Side-chain replacements in a nanobody against a fungal chromo shadow domain

A binder at this site had to cover a chemically mixed surface: a strand on which charged and nonpolar side chains lie close together, a pair of helical tyrosines, and a largely polar loop. Burying nonpolar groups can favor association, but burying polar ones costs them their water, so they need partners in return. The target was the chromo shadow domain-containing protein of Favolaschia claudopus, possibly just one domain of it, and the binder was a 125-residue nanobody.

Target sequence: MSQFRDQPSWEPYVREIDAVEKNANGQLFVHLTWHTGDHERVDSATAHSKFPNLLLKYYEGNLRFRDS

Starting nanobody: QVQLQESGGGLVQPGGSLRLSCAASGFSVDDYLMGWFRQAPGKEREFVAASVSFLGMTNYADSVKGRFTISTDNAKNTVYLQMNSLNSGDTAVYYCAAGARVYPNVRPEENYDYWGQGTQVTVSS

Predicted complex (target, then binder):
């Protein structure tokens, strides 16, 4: 667990979002790299609470929601 | 054990249509990054299309946009590539690929962990 866990926002401390994944139980996870170079996997609720702007940029990058 | 098996390749006339199938086992296609790549003789393997069903996302190479459609059938755990308006430039071996993690760029083949054996598509006049 990161030394930044107690901070109200992780935005200043997260270098980037590496990837997202979904496990067999339907739970979404976000993989991040801290500015320290350490990697961590967190659940979607934590990601939305602690670094929502980075998460939004990830979804807006080379990814887009499917058009109907 | 993860396995991918392509089918549906064959010989088709220019302007024709073909649907490729990729049957997956060992994981749910709804939970994974799913992609199609192709390799023409003497060329590098190139990205064709990708789908991330749990994010509602699709991505297409510019050369196939508007002609090809990727889709999934979760009941059959199968991914499809519907190919319309085919031309000679579409002749290639087509590969199904899967990745457990969705990176920001879904086009690089190194972001896919599992690969099928390929199915040949030949467009001839």
């Amino acid at each position: 667990m990161s030394q930044f866990r107690d901070q109200p926002s992780w935005e200043p401390y997260v270098r980037e979002i590496d990837a997202v994944e979904k496990n067999a139980n339907g739970q979404l996870f976000v993989h991040l790299t801290w500015h320290t170079g350490d990697h961590e996997r967190v659940d979607s609720a934590t990601a939305h609470s602690k670094f929502p702007n980075l998460l939004l940029k990830y979804y807006e990058g080379n990814l887009r929601f499917r058009d109907s | 054990q993860v396995q991918l098996q392509e089918s549906g390749g064959g010989l088709v006339q220019p302007g024709g249509s073909l649907r490729l199938s990729c049957a997956a086992s060992g994981f749910s296609v709804d939970d994974y990054l799913m992609g199609w790549f192709r390799q023409a003789p003497g060329k590098e393997r190139e990205f064709v299309a990708a789908s991330v069903s749990f994010l509602g996302m699709t991505n297409y190479a510019d050369s196939v946009k508007g002609r090809f459609t990727i889709s999934t059938d979760n009941a059959k755990n199968t991914v499809y590539l519907q190919m319309n308006s085919l031309n000679s430039g579409d002749t290639a071996v087509y590969y199904c690929a899967a990745g457990a993690r969705v990176y920001p760029n879904v086009r690089p083949e190194e972001n896919y962990d599992y690969w099928g054996q390929g199915t040949q598509v030949t467009v001839s006049s």

Every structure and outcome here reflects a computer prediction of the interface, and none was measured in a laboratory. Residues are numbered sequentially along each chain, without an antibody numbering scheme. A script chose the replacements, all in the binder's CDR loops, and each design was compared with the current lead, initially the starting nanobody.

Design 1. R101K changed a CDR3 arginine that lay against target A19 and H31 and formed a salt bridge with target E21. When it was introduced, predicted binding declined, and the replacement was dropped. The model could not place the variant reliably. Lysine keeps the charge, so arginine's reach or flat guanidinium group may have mattered.

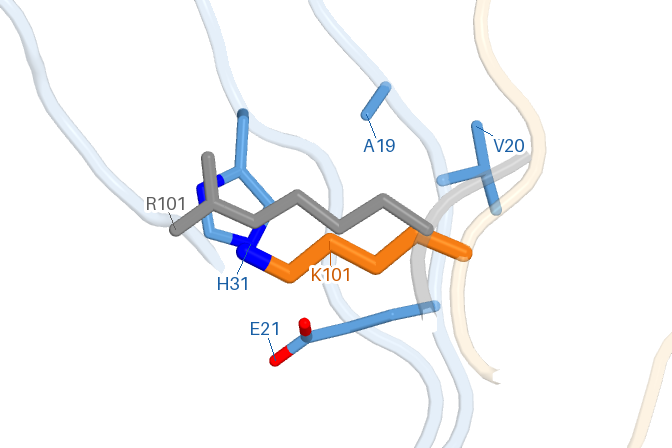
R101K near target A19, V20, E21 and H31, with the old side chain gray, the new one orange and target residues blue. Only one of the repeated predictions is pictured each time, with dashes for its possible hydrogen bonds; some don't hold up in repeat predictions, and the text doesn't count them.

Design 2. V102Q altered a CDR3 valine whose backbone hydrogen-bonded to the backbone of target V20 and to target Y58. Should the binder carry it, affinity was expected to fall, so valine stayed. No dependable binding geometry emerged. Glutamine has the same backbone groups, but its long polar side chain may have fitted poorly beside them.

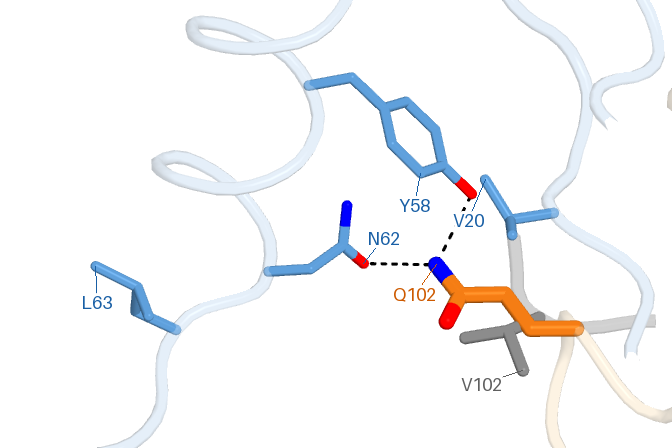
V102Q with target V20, Y58, N62 and L63.

Design 3. Y103V replaced a CDR3 tyrosine resting on target A19. The replacement compromised predicted affinity and was set aside. The variant's position was uncertain, but a short, branched side chain plausibly could not cover the strand as the ring had.

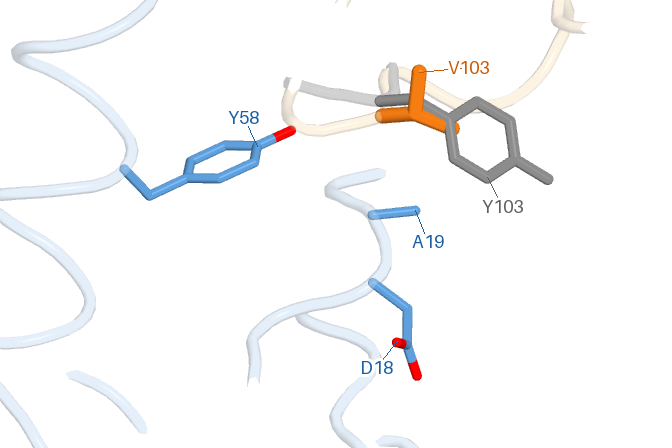
Y103V with target D18, A19 and Y58.

Design 4. F54M+A100S changed a CDR2 phenylalanine that touched target V20, K22 and L28, and a CDR3 alanine that only grazed target V20 and E21. The computed outcome for engagement of the target was a loss, leaving the starting nanobody as the current lead. No trustworthy complex was obtained. Losing a rigid ring from a nonpolar patch could have been costly, but neither replacement was tested alone.

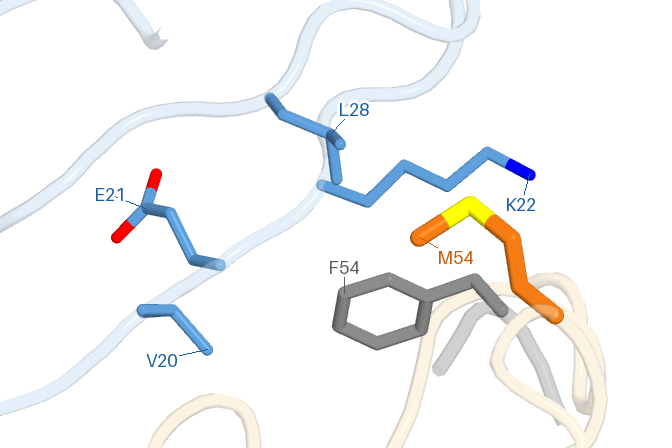
F54M, laid onto the earlier design's pose, with target V20, E21, K22 and L28.

Design 5. M57W+A100W replaced a CDR2 methionine lying against target L63 and R64, along with that same lightly engaged alanine. When both were introduced, predicted binding improved greatly, and this became the current lead. Binder W57 lay against target Y58, Y59 and N62, while binder W100 met target E21. The backbone of binder P104 gained a hydrogen bond to target N62, and binder R101 lost its salt bridge to target E21. The broad indole rings probably buried enough surface to outweigh that loss, although the gain could not be assigned to either one.

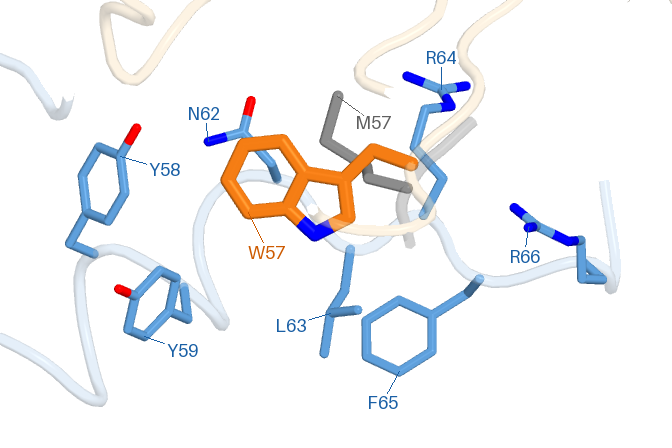
M57W with target Y58, Y59, N62, L63, R64, F65 and R66.

Design 6. V102I added a methylene group to the valine whose backbone bonded to target V20 and Y58. With it, affinity was expected to fall sharply, and the current lead stood. The model found no convincing placement. Isoleucine is nonpolar and branched like valine, so this result, alongside glutamine's, suggested little spare room.

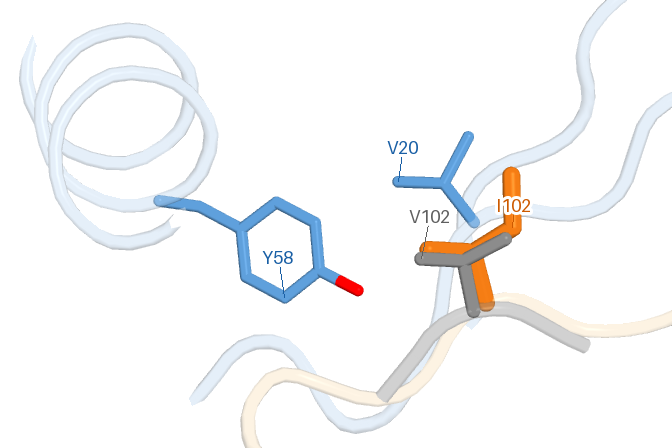
V102I with target V20 and Y58.

Design 7. R101V shortened the arginine, which now rested on target A19 without its former salt bridge. The replacement severely compromised predicted affinity and was discarded. The complex was too uncertain to read contacts from. Since the salt bridge was already gone, arginine presumably offered something else, perhaps its length and shape.

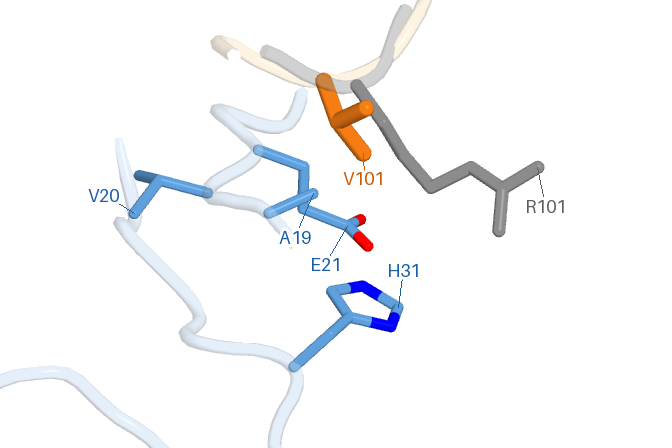
R101V, laid onto the earlier design's pose, with target A19, V20, E21 and H31.

Design 8. V106L lengthened a CDR3 valine that had no consistent contact with the target. The computed outcome was an improvement, and leucine joined both tryptophans in the current lead. Binder L106 reached target N62, and binder Y103 gained contact with target D18. The extra reach probably closed a gap and may have helped settle the loop.

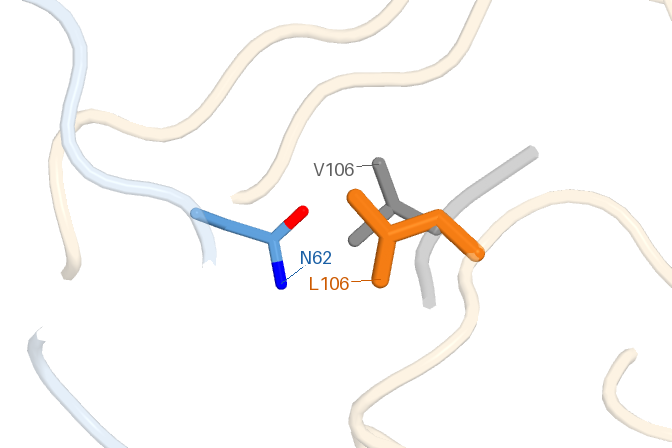
V106L with target N62.

Design 9. L106D put a carboxylate in place of the leucine touching target N62. When it was introduced, predicted binding declined steeply, so leucine was kept. No reliable arrangement was found. Aspartate resembles leucine in outline, but shielding its charge from water would likely have been expensive.

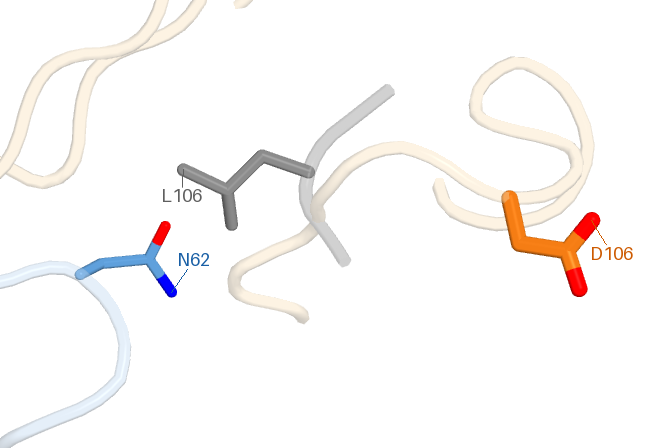
L106D, laid onto the earlier design's pose, with target N62.

Design 10. Y103N replaced the tyrosine that now covered target D18 and A19. A binder carrying it was expected to lose much affinity, and the current lead was unchanged. The variant could not be positioned with confidence. Polar asparagine and nonpolar valine had both fallen short, which pointed to a need for the ring's breadth.

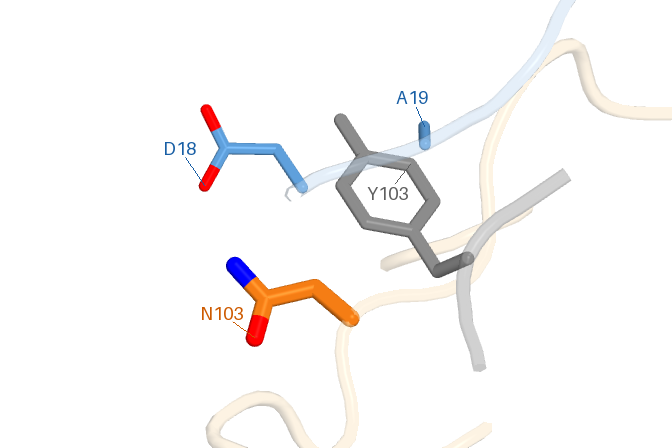
Y103N, laid onto the earlier design's pose, with target D18 and A19.

Design 11. D31Y changed a CDR1 aspartate that lay against target K22 and formed a salt bridge with it. The replacement badly compromised predicted affinity and was not retained. Its contacts remained unresolved. Tyrosine removed a charge partner for the lysine and added bulk, and either effect could have been responsible.

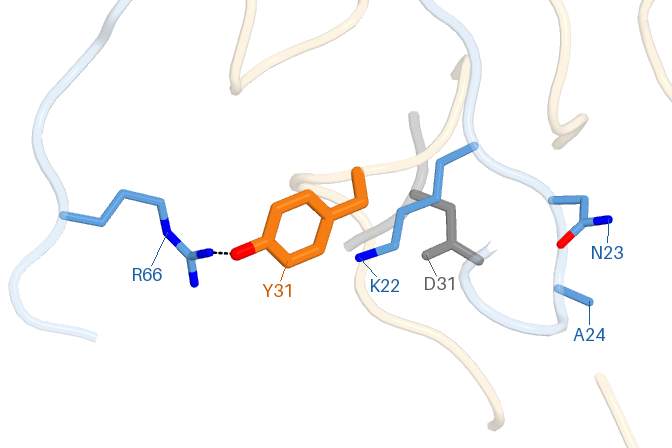
D31Y with target K22, N23, A24 and R66.

Design 12. L55Y exchanged a CDR2 leucine that touched target Y59 in the current lead. The computed outcome was a large loss, so leucine remained. The model settled on no credible complex. Aromatic rings can pair well, but this one may have been too large or rigid for the space.

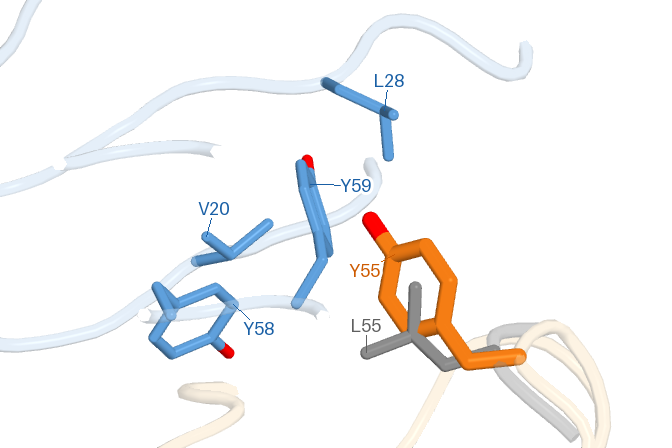
L55Y, laid onto the earlier design's pose, with target V20, L28, Y58 and Y59.

Design 13. Y103R placed a positive charge where tyrosine covered target D18 and A19. When it was introduced, predicted binding declined sharply, and the replacement was dropped. No dependable structure showed a salt bridge to the nearby aspartate. Together with valine and asparagine, arginine suggested that neither length nor charge substituted for an aromatic face.

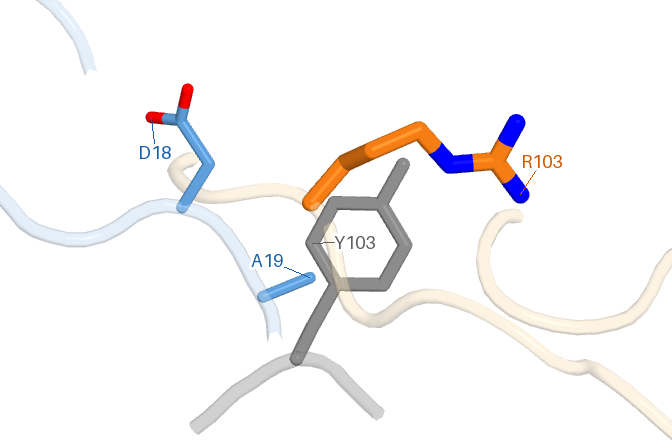
Y103R, laid onto the earlier design's pose, with target D18 and A19.

Design 14. L55Q+L106N put amides in place of the leucines touching target Y59 and N62, respectively. With both present, affinity was expected to fall a long way, and neither was carried forward. The binding geometry was uncertain. Making two nonpolar contacts polar probably weakened packing, though their shares of the loss could not be separated.

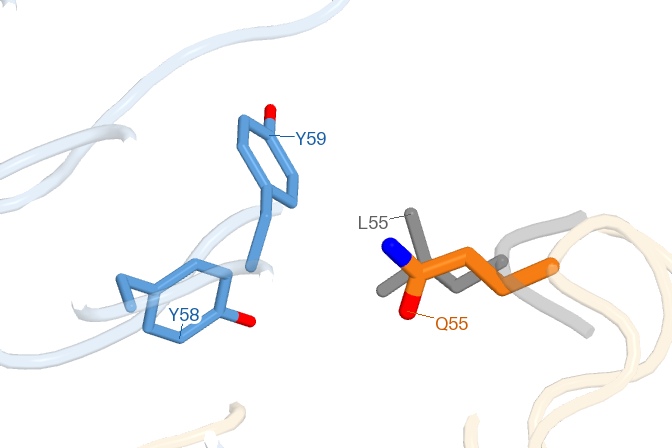
L55Q, laid onto the earlier design's pose, with target Y58 and Y59.

Design 15. R101A cut the arginine resting on target A19 down to a methyl group. The replacement greatly compromised predicted affinity, so arginine stayed. Binder A101 made only glancing contact with target A19, V20 and E21. Lost coverage of the strand was a likely cause, and the earlier lysine result suggested that a long, charged chain was not sufficient either.

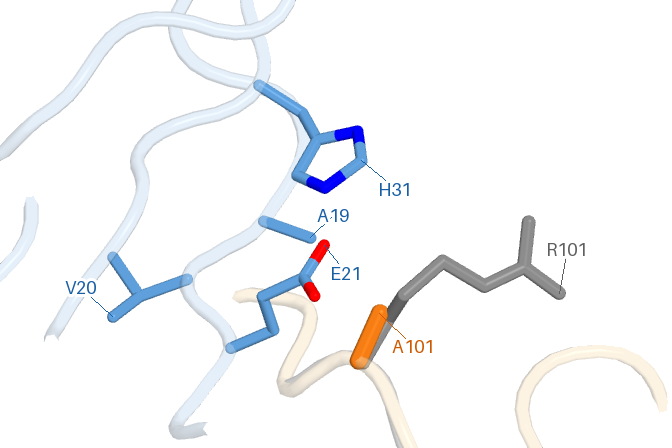
R101A with target A19, V20, E21 and H31.

Design 16. T58D changed a CDR2 threonine of the binder that just brushed target R64. The computed outcome was essentially no change, and the current lead kept threonine. Binder D58 lay against target R64 and formed a salt bridge with it. That attraction may only have repaid the cost of taking water from both charges.

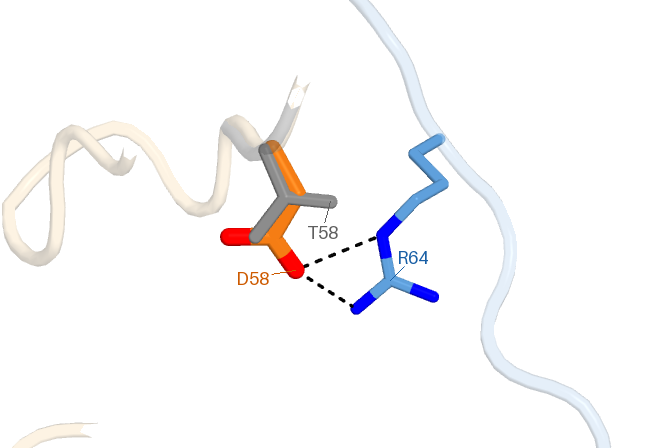
T58D with target R64.

Design 17. P104R replaced a CDR3 proline that rested on target Y58 and hydrogen-bonded through its backbone to target N62. When it was introduced, predicted binding declined greatly, and proline was kept. Binder R104 retained both interactions and added a backbone hydrogen bond to target Y58. Elsewhere, binder W100 lost a contact that it had with target H31 in the current lead, and binder Y103 lost target D18. Proline's rigidity had probably held these neighbors in place.

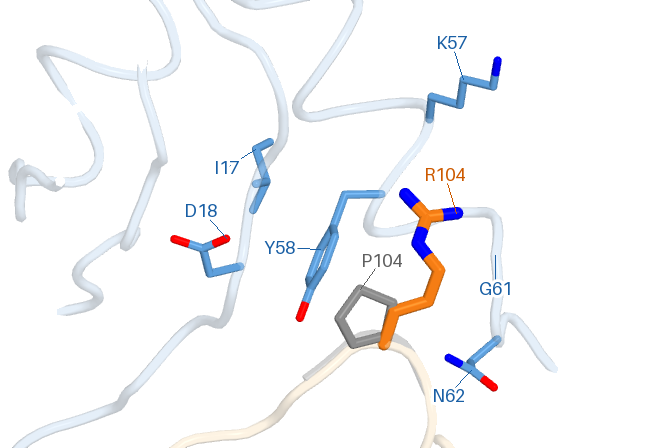
P104R with target I17, D18, K57, Y58, G61 and N62.

Design 18. V102A trimmed the valine whose backbone bonded to target V20 and Y58. Should the binder carry it, affinity was expected to drop steeply, so the current lead stood. The model gave no secure placement. Smaller, larger and polar replacements had all lost ground, suggesting that valine both fitted the space and supported the backbone's extended shape.

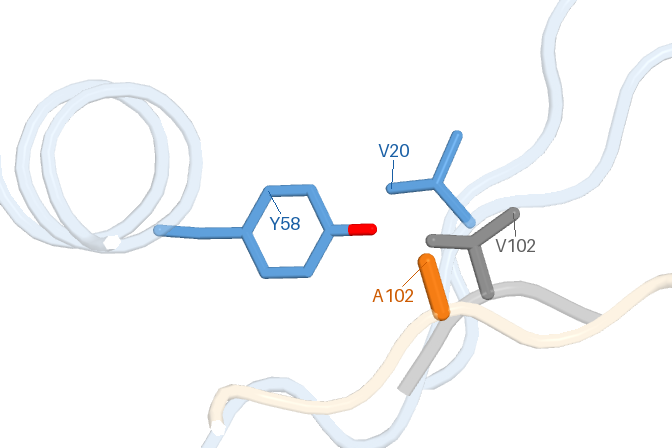
V102A, laid onto the earlier design's pose, with target V20 and Y58.

Design 19. L106Y put an aromatic ring in place of the leucine touching target N62. The replacement severely compromised predicted affinity and was discarded. Its contacts could not be established. Given the results for valine and aspartate, this position seemed to suit a nonpolar side chain long enough to reach but smaller than tyrosine.

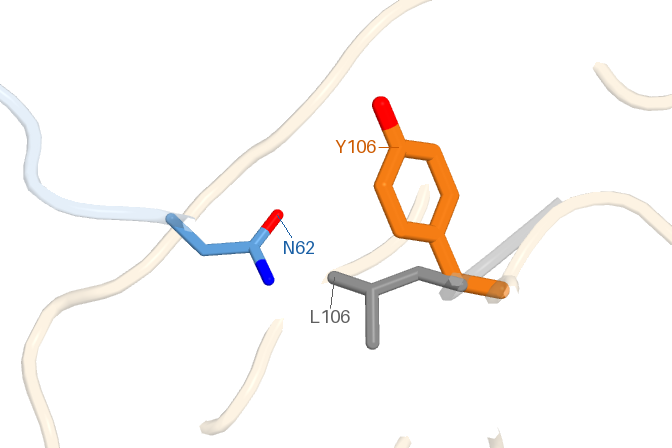
L106Y, laid onto the earlier design's pose, with target N62.

The best design overall was design 8, carrying M57W+A100W+V106L. It was predicted to bind far better than the starting nanobody, with moderate confidence in the modelled interface.

Final nanobody: QVQLQESGGGLVQPGGSLRLSCAASGFSVDDYLMGWFRQAPGKEREFVAASVSFLGWTNYADSVKGRFTISTDNAKNTVYLQMNSLNSGDTAVYYCAAGWRVYPNLRPEENYDYWGQGTQVTVSS

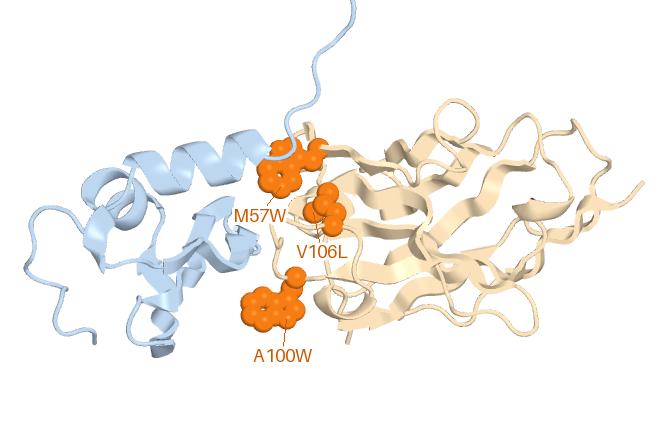
The whole final complex, with the target pale blue, the binder pale orange and side chains that differ from the start as orange spheres.

The predictions favored a closely fitted CDR3 along the target strand from D18 to E21. In the binder, that meant arginine at 101 over target A19, valine at 102 with its backbone bonded to target V20 and Y58, tyrosine at 103 over target D18 and A19, and proline at 104 beside target Y58 and N62. Tryptophans at binder 57 and 100, supported only as a pair, covered target Y58, Y59 and N62 on one side and E21 and H31 on the other.

Around this core, the predictions favored leucines at binder 55 and 106, against target Y59 and N62, and aspartate at binder 31 for target K22. Binder D30 and F54 also met that lysine, but D30 was never varied and F54 never alone. The changes to avoid were resizing V102, shortening R101, removing the rings of Y103 or P104, substituting tyrosine at binder 31, 55 or 106, and placing aspartate at 106. An added salt bridge or hydrogen bond did not by itself raise predicted affinity, and the gains came with larger nonpolar side chains where there appeared to be room for them.